Designing a nanobody against the J domain of DjlA

The target is the J domain of the co-chaperone protein DjlA from Aliivibrio fischeri.

Target sequence: DAYNLLGISEDADPKTIKRAHRKLMNEHHPDKLVAKGLPPEMMNMAKEKAQEIQAAYDLIKKEKGIK

Starting nanobody, numbered sequentially along the chain: QVQLQESGGGTVQPGGSLKLSCSAAPEPGWRVVIFGWFRQAPGQEREFVAGIFMAFPSTYYADSVKGRFTISRDNAMNAVYLQMNSVKAEDTAVYYCAALLIDRSSSGGKTLYYWGQGTQVTVSS

This is the structural model for those sequences.
């Protein structure tokens, strides 16, 4: 589920949730993963995963009333 | 500069199985984000076979190997594996491990990717 994808507890406070999201996006965002000559398949993997991370965060924000 | 060490290649009969391995030894502060397997047959361009994230269970396969090959990983060993089942003659190729790494030691973050040296897989009766 969304909490497992972000690697946090369902009981995590908003600060922990935001920190987890920021950390994962810094590691997986396509803009951060662009290496010269990266094969298209690996770039597509990165783009797809970043969308999943953002969607999980958006869902948790809505569920927890954050922001 | 990062060494990717592949192993497990060899000769296998059609319908047989073979398991490839690859490990990375990143410098401190660097992490592998994605491992991939690619292959290149003589006279052909290198093509994607399978990919896996180190932080997620997500796996990806080329249509030509779906249902026959399985990619897996071992985070403690910084390693990735390719289990090749039901091999066919067209699977004959040099198989390359690829790794996309990030530098988590600086706020700017950098990425690099590396290829292994390749391991030959030959499917022949």
């Amino acid at each position: 589920d969304a909490y497992n994808l972000l690697g946090i507890s369902e009981d995590a406070d908003p600060k922990t949730i935001k920190r987890a999201h920021r950390k994962l996006m810094n590691e997986h965002h396509p803009d951060k993963l662009v290496a010269k000559g990266l094969p298209p398949e690996m770039m597509n993997m990165a783009k797809e995963k970043a969308q999943e991370i953002q969607a999980a965060y958006d869902l948790i924000k809505k569920e927890k009333g954050i922001k | 500069q990062v060494q990717l060490q592949e192993s497990g290649g060899g000769t296998v009969q059609p319908g047989g199985s073979l398991k490839l391995s690859c490990s990375a030894a990143p410098e401190p502060g660097w992490r592998v984000v994605i491992f991939g397997w690619f292959r290149q047959a003589p006279g052909q361009e290198r093509e994607f076979v399978a990919g896996i994230f180190m932080a997620f269970p997500s796996t990806y396969y080329a249509d030509s190997v779906k249902g026959r090959f399985t990619i897996s990983r071992d985070n403690a060993m910084n390693a990735v594996y390719l289990q090749m089942n039901s091999v066919k003659a067209e699977d004959t190729a040099v198989y390359y491990c690829a790794a996309l790494l990030i530098d988590r030691s600086s706020s700017g973050g950098k990425t690099l990717y590396y290829w292994g040296q390749g391991t030959q897989v030959t499917v022949s009766s």

None of these nanobodies has been made or tested, so every structure and binding effect is a prediction.

What happens when the nanobody's isoleucine 102, in CDR3, is changed to leucine?

Result: The replacement is predicted to be harmless, with no real gain, so the starting design remains the current lead. Both side chains rest against the target's Glu27, which suggests that this contact is indifferent to where they branch.

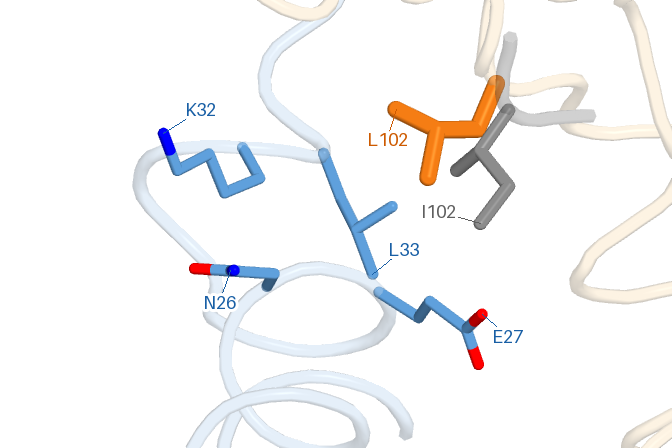
Isoleucine 102 to leucine, with the old side chain gray, the new one orange and target residues Asn26, Glu27, Lys32 and Leu33 blue. Each close-up shows one of several predicted models, with close polar atoms joined by dashes; a bond that most other predictions lack is treated as absent in the text.

How does changing tyrosine 113 to phenylalanine in CDR3 affect binding?

Result: This mutant is predicted to bind more tightly and becomes the current lead. Without its hydroxyl, the ring gives up a hydrogen bond to the target's Gly37 backbone. It still lies against Gly37, Leu38 and Pro39, and trades Ala35 for Met42. This largely nonpolar patch seems to suit a fully nonpolar side chain.

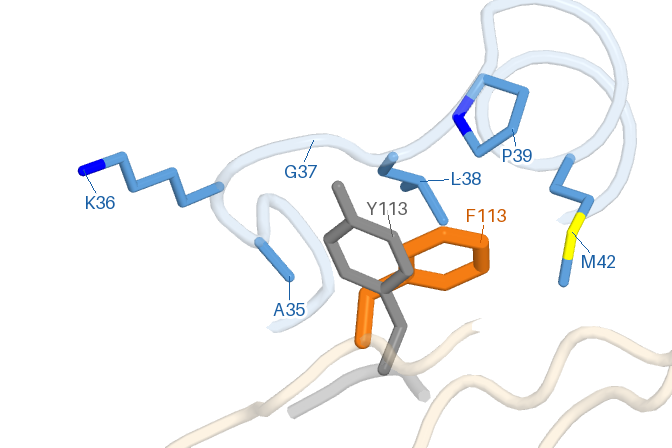
Tyrosine 113 to phenylalanine, beside target residues Ala35 to Pro39 and Met42.

What comes of changing arginine 104 to isoleucine, also in CDR3?

Result: Predicted binding is about the same, and the replacement is not kept. Either side chain only grazes the target's Glu27 in these models, which may be why losing the charge matters little. The nanobody's Ile102 gains a contact with target Lys32, to no evident benefit.

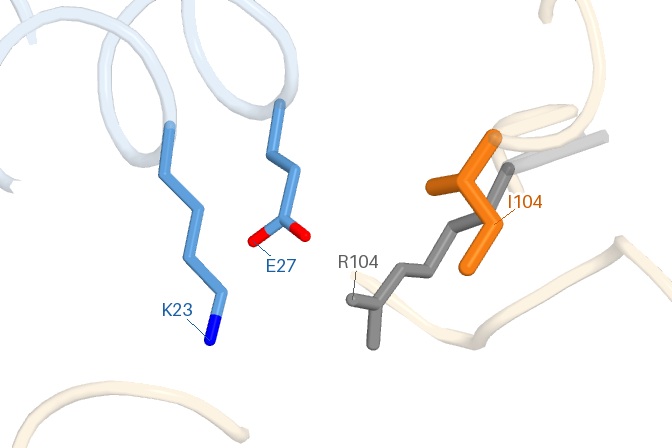
Arginine 104 to isoleucine, near target Lys23 and Glu27.

What if CDR3 is changed from threonine 111 to alanine?

Result: The replacement is predicted to be helpful and joins Phe113 in the current lead. Alanine stays against the target's Leu33 but loses threonine's hydrogen bond to the Val34 backbone. Meanwhile, the backbone of the nanobody's Ser107 gains a hydrogen bond to target Lys32. A smaller side chain may let the two loops settle together more comfortably.

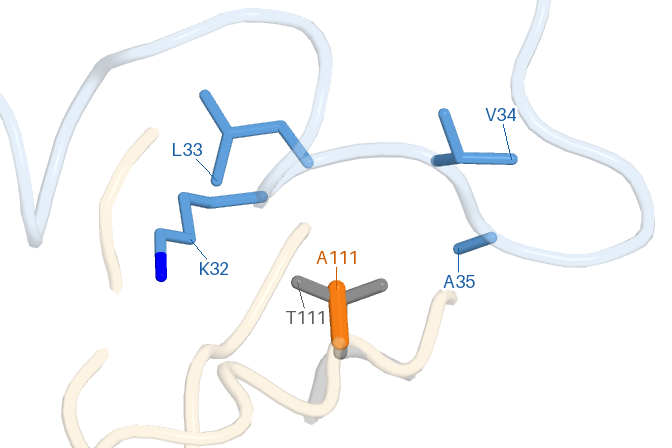
Threonine 111 to alanine, beside target Lys32, Leu33, Val34 and Ala35.

What does changing arginine 31 to lysine do in CDR1?

Result: It is predicted to be harmless but no better, and the current lead stands. Arginine has no lasting contact with the target, whereas lysine forms a salt bridge with its Glu27. The attraction may only just repay the cost of drawing the charges out of water.

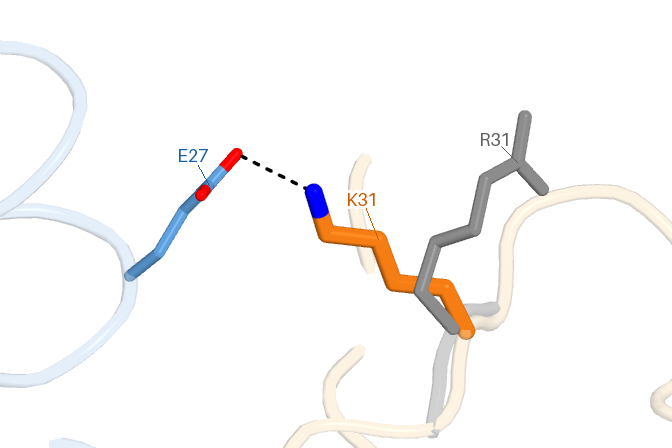
Arginine 31 to lysine, with target Glu27.

How does a mutant fare with phenylalanine 53 to isoleucine in CDR2, plus arginine 104 to threonine and phenylalanine 113 to leucine in CDR3?

Result: It is predicted to bind about as tightly as the current lead, which stays. Ile53 keeps the target's Met45 and Lys49 but loses His28, while Leu113 covers the same residues as phenylalanine. Position 104 has no stable contact before or after, and the nanobody's Ser107 loses its bond to target Lys32. Aliphatic side chains appear able to stand in for both rings.

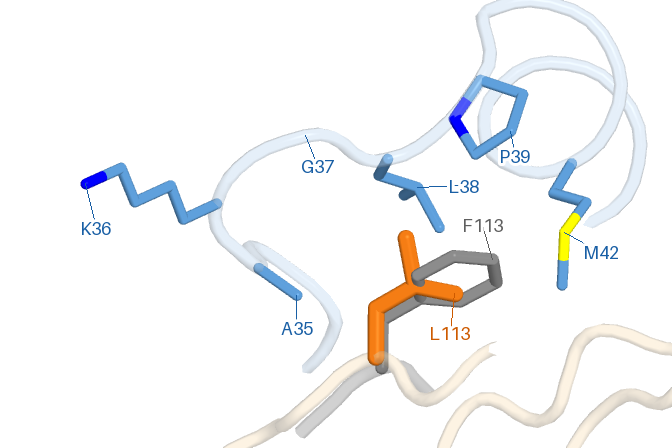
Phenylalanine 113 to leucine, beside target Gly37, Leu38, Pro39 and Met42.

What is the effect of alanine 55 to lysine in CDR2?

Result: Predicted binding hardly moves, so alanine stays. Where alanine only brushes the target's His28, lysine lies against it and forms a salt bridge with Glu27. It also comes near the target's positively charged Lys23, and the bond from nanobody Ser107 to target Lys32 is lost, so gains and costs plausibly cancel.

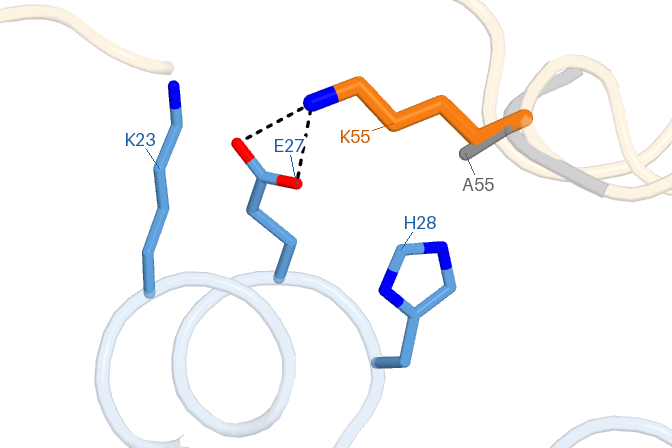
Alanine 55 to lysine, near target Lys23, Glu27 and His28.

What follows from isoleucine 52 to valine and phenylalanine 53 to arginine in CDR2, with leucine 112 to phenylalanine in CDR3?

Result: This mutant is predicted to bind far more weakly and is set aside. Arg53 exchanges packing against the target's His28 and Met45 for salt bridges with Glu48 and Glu52 and a hydrogen bond to the Met45 backbone, but its charge sits beside Lys49. The nanobody's Tyr60 gains a hydrogen bond to target Glu48, while its Phe56, Ser58 and Ile102 lose their respective contacts with target Ile53, Lys49 and Glu27. Positions 52 and 112 stay marginal, making arginine the likeliest cause, though it is not tried alone.

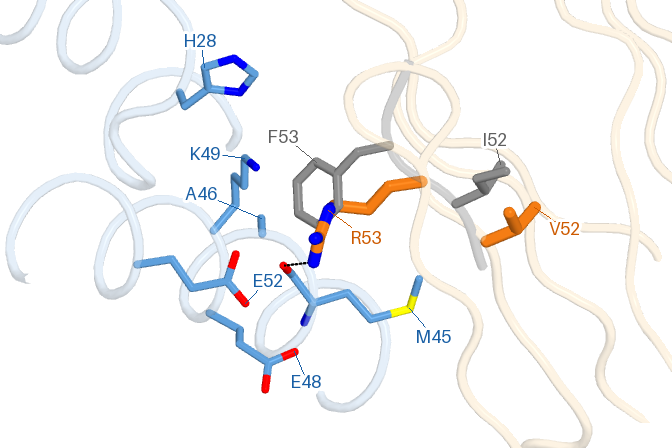
Phenylalanine 53 to arginine and isoleucine 52 to valine, with target His28, Met45, Glu48, Lys49 and Glu52.

What about phenylalanine 53 to tryptophan and phenylalanine 56 to tyrosine in CDR2, with leucine 112 to tyrosine in CDR3?

Result: The combination is predicted to be harmful and is dropped. Trp53 extends its reach to the target's Leu33 and Ala46. Tyr56 forms a hydrogen bond to target His28 but leaves Leu24 and Ile53, and Tyr112 remains peripheral. The nanobody's Phe48, Ile102 and Ser107 also lose contacts. Lost nonpolar packing may outweigh what the larger rings add.

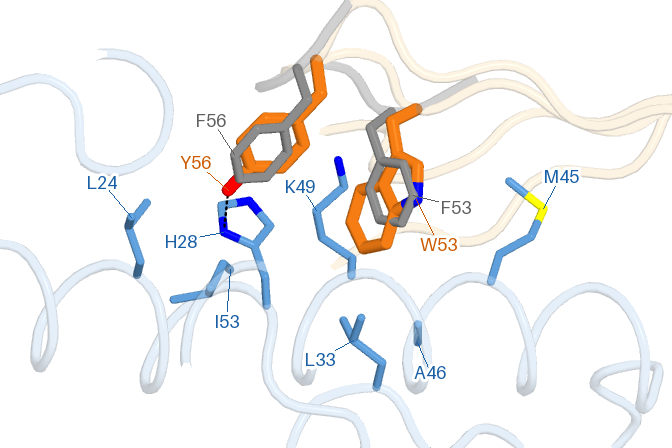
Phenylalanine 56 to tyrosine and phenylalanine 53 to tryptophan, with target Leu24, His28, Leu33, Met45, Ala46, Lys49 and Ile53.

How does binding respond to proline 57 to glycine in CDR2, with isoleucine 102 to lysine and serine 107 to proline in CDR3?

Result: The mutant is predicted to bind more tightly, and all three replacements enter the current lead. Lys102 lies against the target's Leu33 instead of Glu27, and the nanobody's Arg104 now rests on Glu27. Neither Gly57 nor Pro107 holds a steady contact, and the bond from position 107 to target Lys32 is gone. Altered loop shape could contribute, but no single replacement can be credited.

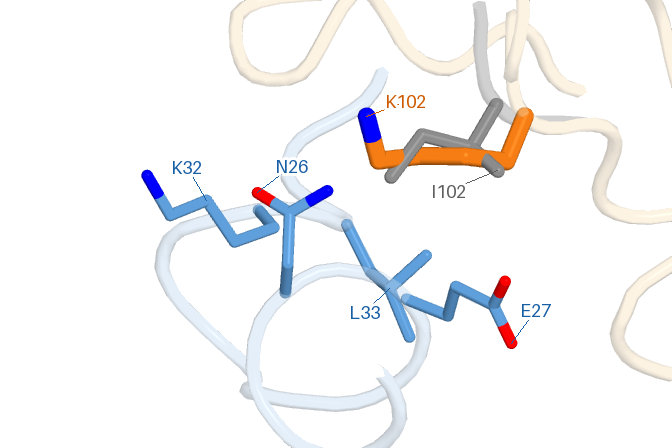
Isoleucine 102 to lysine, near target Asn26, Glu27, Lys32 and Leu33.

What happens with glycine 36 to tryptophan in CDR1, serine 58 to lysine in CDR2 and proline 107 to histidine in CDR3?

Result: Together they are predicted to be very harmful, and none is kept. The mutant cannot be placed reliably on the target, so no new contacts can explain the loss. In the current lead, Gly36 just reaches target Met42 and Ser58 hydrogen-bonds to target Lys49. Crowding by tryptophan and repulsion between lysines are reasonable guesses.

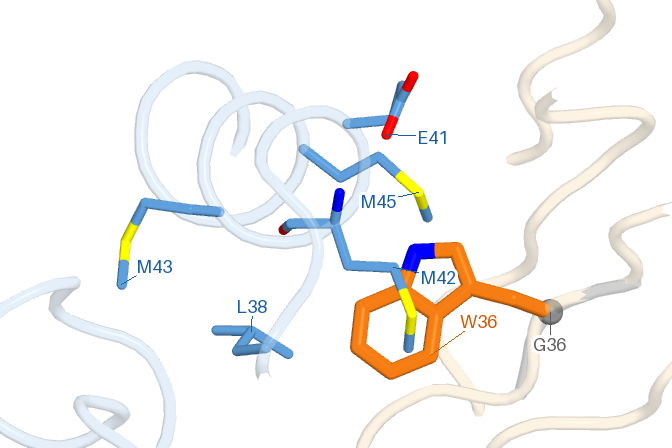
Glycine 36 to tryptophan, laid onto the current lead's pose, near target Leu38, Glu41, Met42, Met43 and Met45.

What does alanine 111 to phenylalanine do in CDR3?

Result: With this replacement the nanobody is predicted to bind far more weakly, so alanine stays. The ring touches the target's Glu27 and Lys32 as well as Leu33, and nanobody Phe53 gains target Ala46. However, the nanobody's Val33 and Leu100 both lose contact with target Leu33. The bulky ring probably wedges apart surfaces that fitted closely.

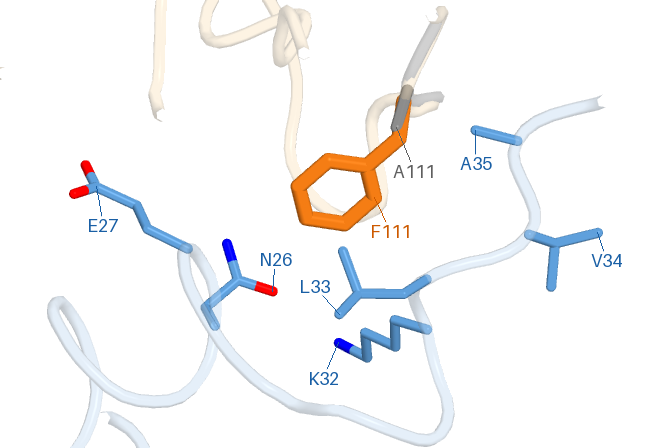
Alanine 111 to phenylalanine, with target Glu27, Lys32, Leu33 and Val34.

How do phenylalanine 56 to isoleucine and serine 58 to aspartate in CDR2 combine with glycine 109 to alanine in CDR3?

Result: Much weaker binding is predicted, and the current lead stands. Ile56 keeps the target's His28 and Lys49 but loses Leu5, Leu24 and Ile53. Asp58 makes a salt bridge with target Lys49, yet lies near the like-charged Glu52. In CDR3, Ala109 has no stable contact, Arg104 loses its packing and salt bridge with target Glu27, and Lys102 gains a hydrogen bond to the backbone of target Asn26. The lost hydrophobic contacts are a plausible cause among several.

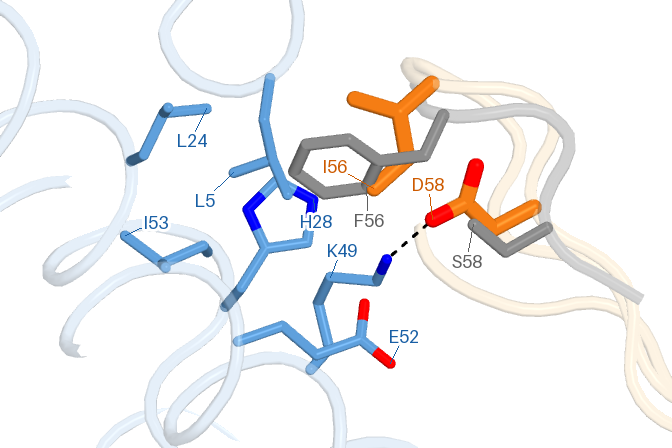
Phenylalanine 56 to isoleucine and serine 58 to aspartate, with target Leu5, Leu24, His28, Lys49, Glu52 and Ile53.

What if CDR2 is changed from tyrosine 60 to valine?

Result: The replacement is predicted to be harmless, but brings no advantage and is not kept. Valine meets the target's Met45 as tyrosine does, so this contact apparently needs no ring.

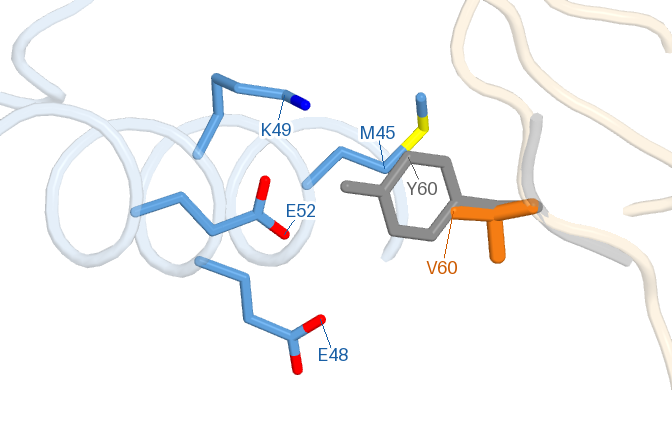
Tyrosine 60 to valine, near target Met45, Glu48, Lys49 and Glu52.

What comes of isoleucine 34 to leucine in CDR1, phenylalanine 56 to tryptophan in CDR2 and alanine 111 to arginine in CDR3?

Result: This mutant is predicted to bind much more weakly and is discarded. The contacts do not explain why, since all three positions keep their partners. New hydrogen bonds even reach the target's backbone, from Trp56 to Leu5, from Arg111 to Lys32 and Val34, and from Lys102 to Asn26. Bulk at 111 is a suspect, given the effect of phenylalanine there.

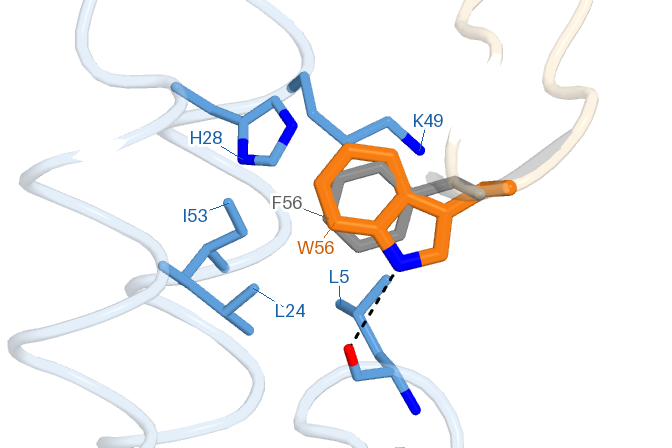
Phenylalanine 56 to tryptophan, among target Leu5, Leu24, His28, Lys49 and Ile53.

How does a mutant fare with alanine 55 to lysine in CDR2, plus arginine 104 to threonine and alanine 111 to serine in CDR3?

Result: Predicted binding is essentially unchanged, and the current lead is retained. Lys55 rests on target His28. Thr104 gives up the salt bridge with target Glu27 but also removes a positive charge from beside Lys23. Ser111 stays against target Leu33 and hydrogen-bonds to the Lys32 backbone, consistent with there being room for a small side chain.

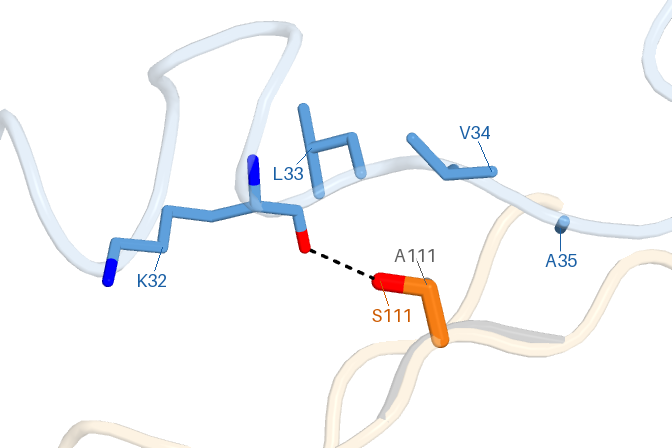
Alanine 111 to serine, beside target Lys32, Leu33, Val34 and Ala35.

The best design overall carries proline 57 to glycine, isoleucine 102 to lysine, serine 107 to proline, threonine 111 to alanine and tyrosine 113 to phenylalanine. It is predicted to bind far more tightly than the starting nanobody, and its interface is modelled with confidence.

Final nanobody: QVQLQESGGGTVQPGGSLKLSCSAAPEPGWRVVIFGWFRQAPGQEREFVAGIFMAFGSTYYADSVKGRFTISRDNAMNAVYLQMNSVKAEDTAVYYCAALLKDRSSPGGKALFYWGQGTQVTVSS

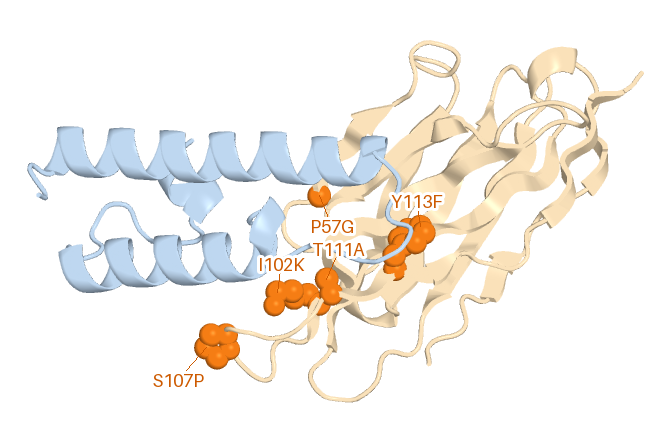
The final complex, with the target pale blue, the nanobody pale orange and side chains that differ from the start as orange spheres.

Against this target, the predictions favor closely fitted nonpolar packing. On the target's loop, the nanobody's Val33, Leu100, Lys102 and Ala111 gather around Leu33, and position 111 does best small, as alanine or possibly serine. Position 113 covers target Gly37 to Pro39 and Met42 and favors phenylalanine over tyrosine, with leucine apparently tolerated. The nanobody's Ile34 and framework residues Phe38, Phe48 and Trp115 extend this surface across target Pro39, Glu41, Met42 and Met45.

On the target's helices, the predictions favor keeping nanobody Phe56 against Leu5, Leu24, His28 and Ile53, and nanobody Ser58 bonded to Lys49. Every mutant altering either fares worse, although each carries other replacements too. Position 53 seems to suit phenylalanine or isoleucine, while 31, 55, 60 and 104 tolerate the replacements tried. The predictions argue against bulk at 111 and, less certainly, against bulk at 36 and charge at 53. Added salt bridges and hydrogen bonds are no reliable route to tighter predicted binding, especially when they cost existing packing.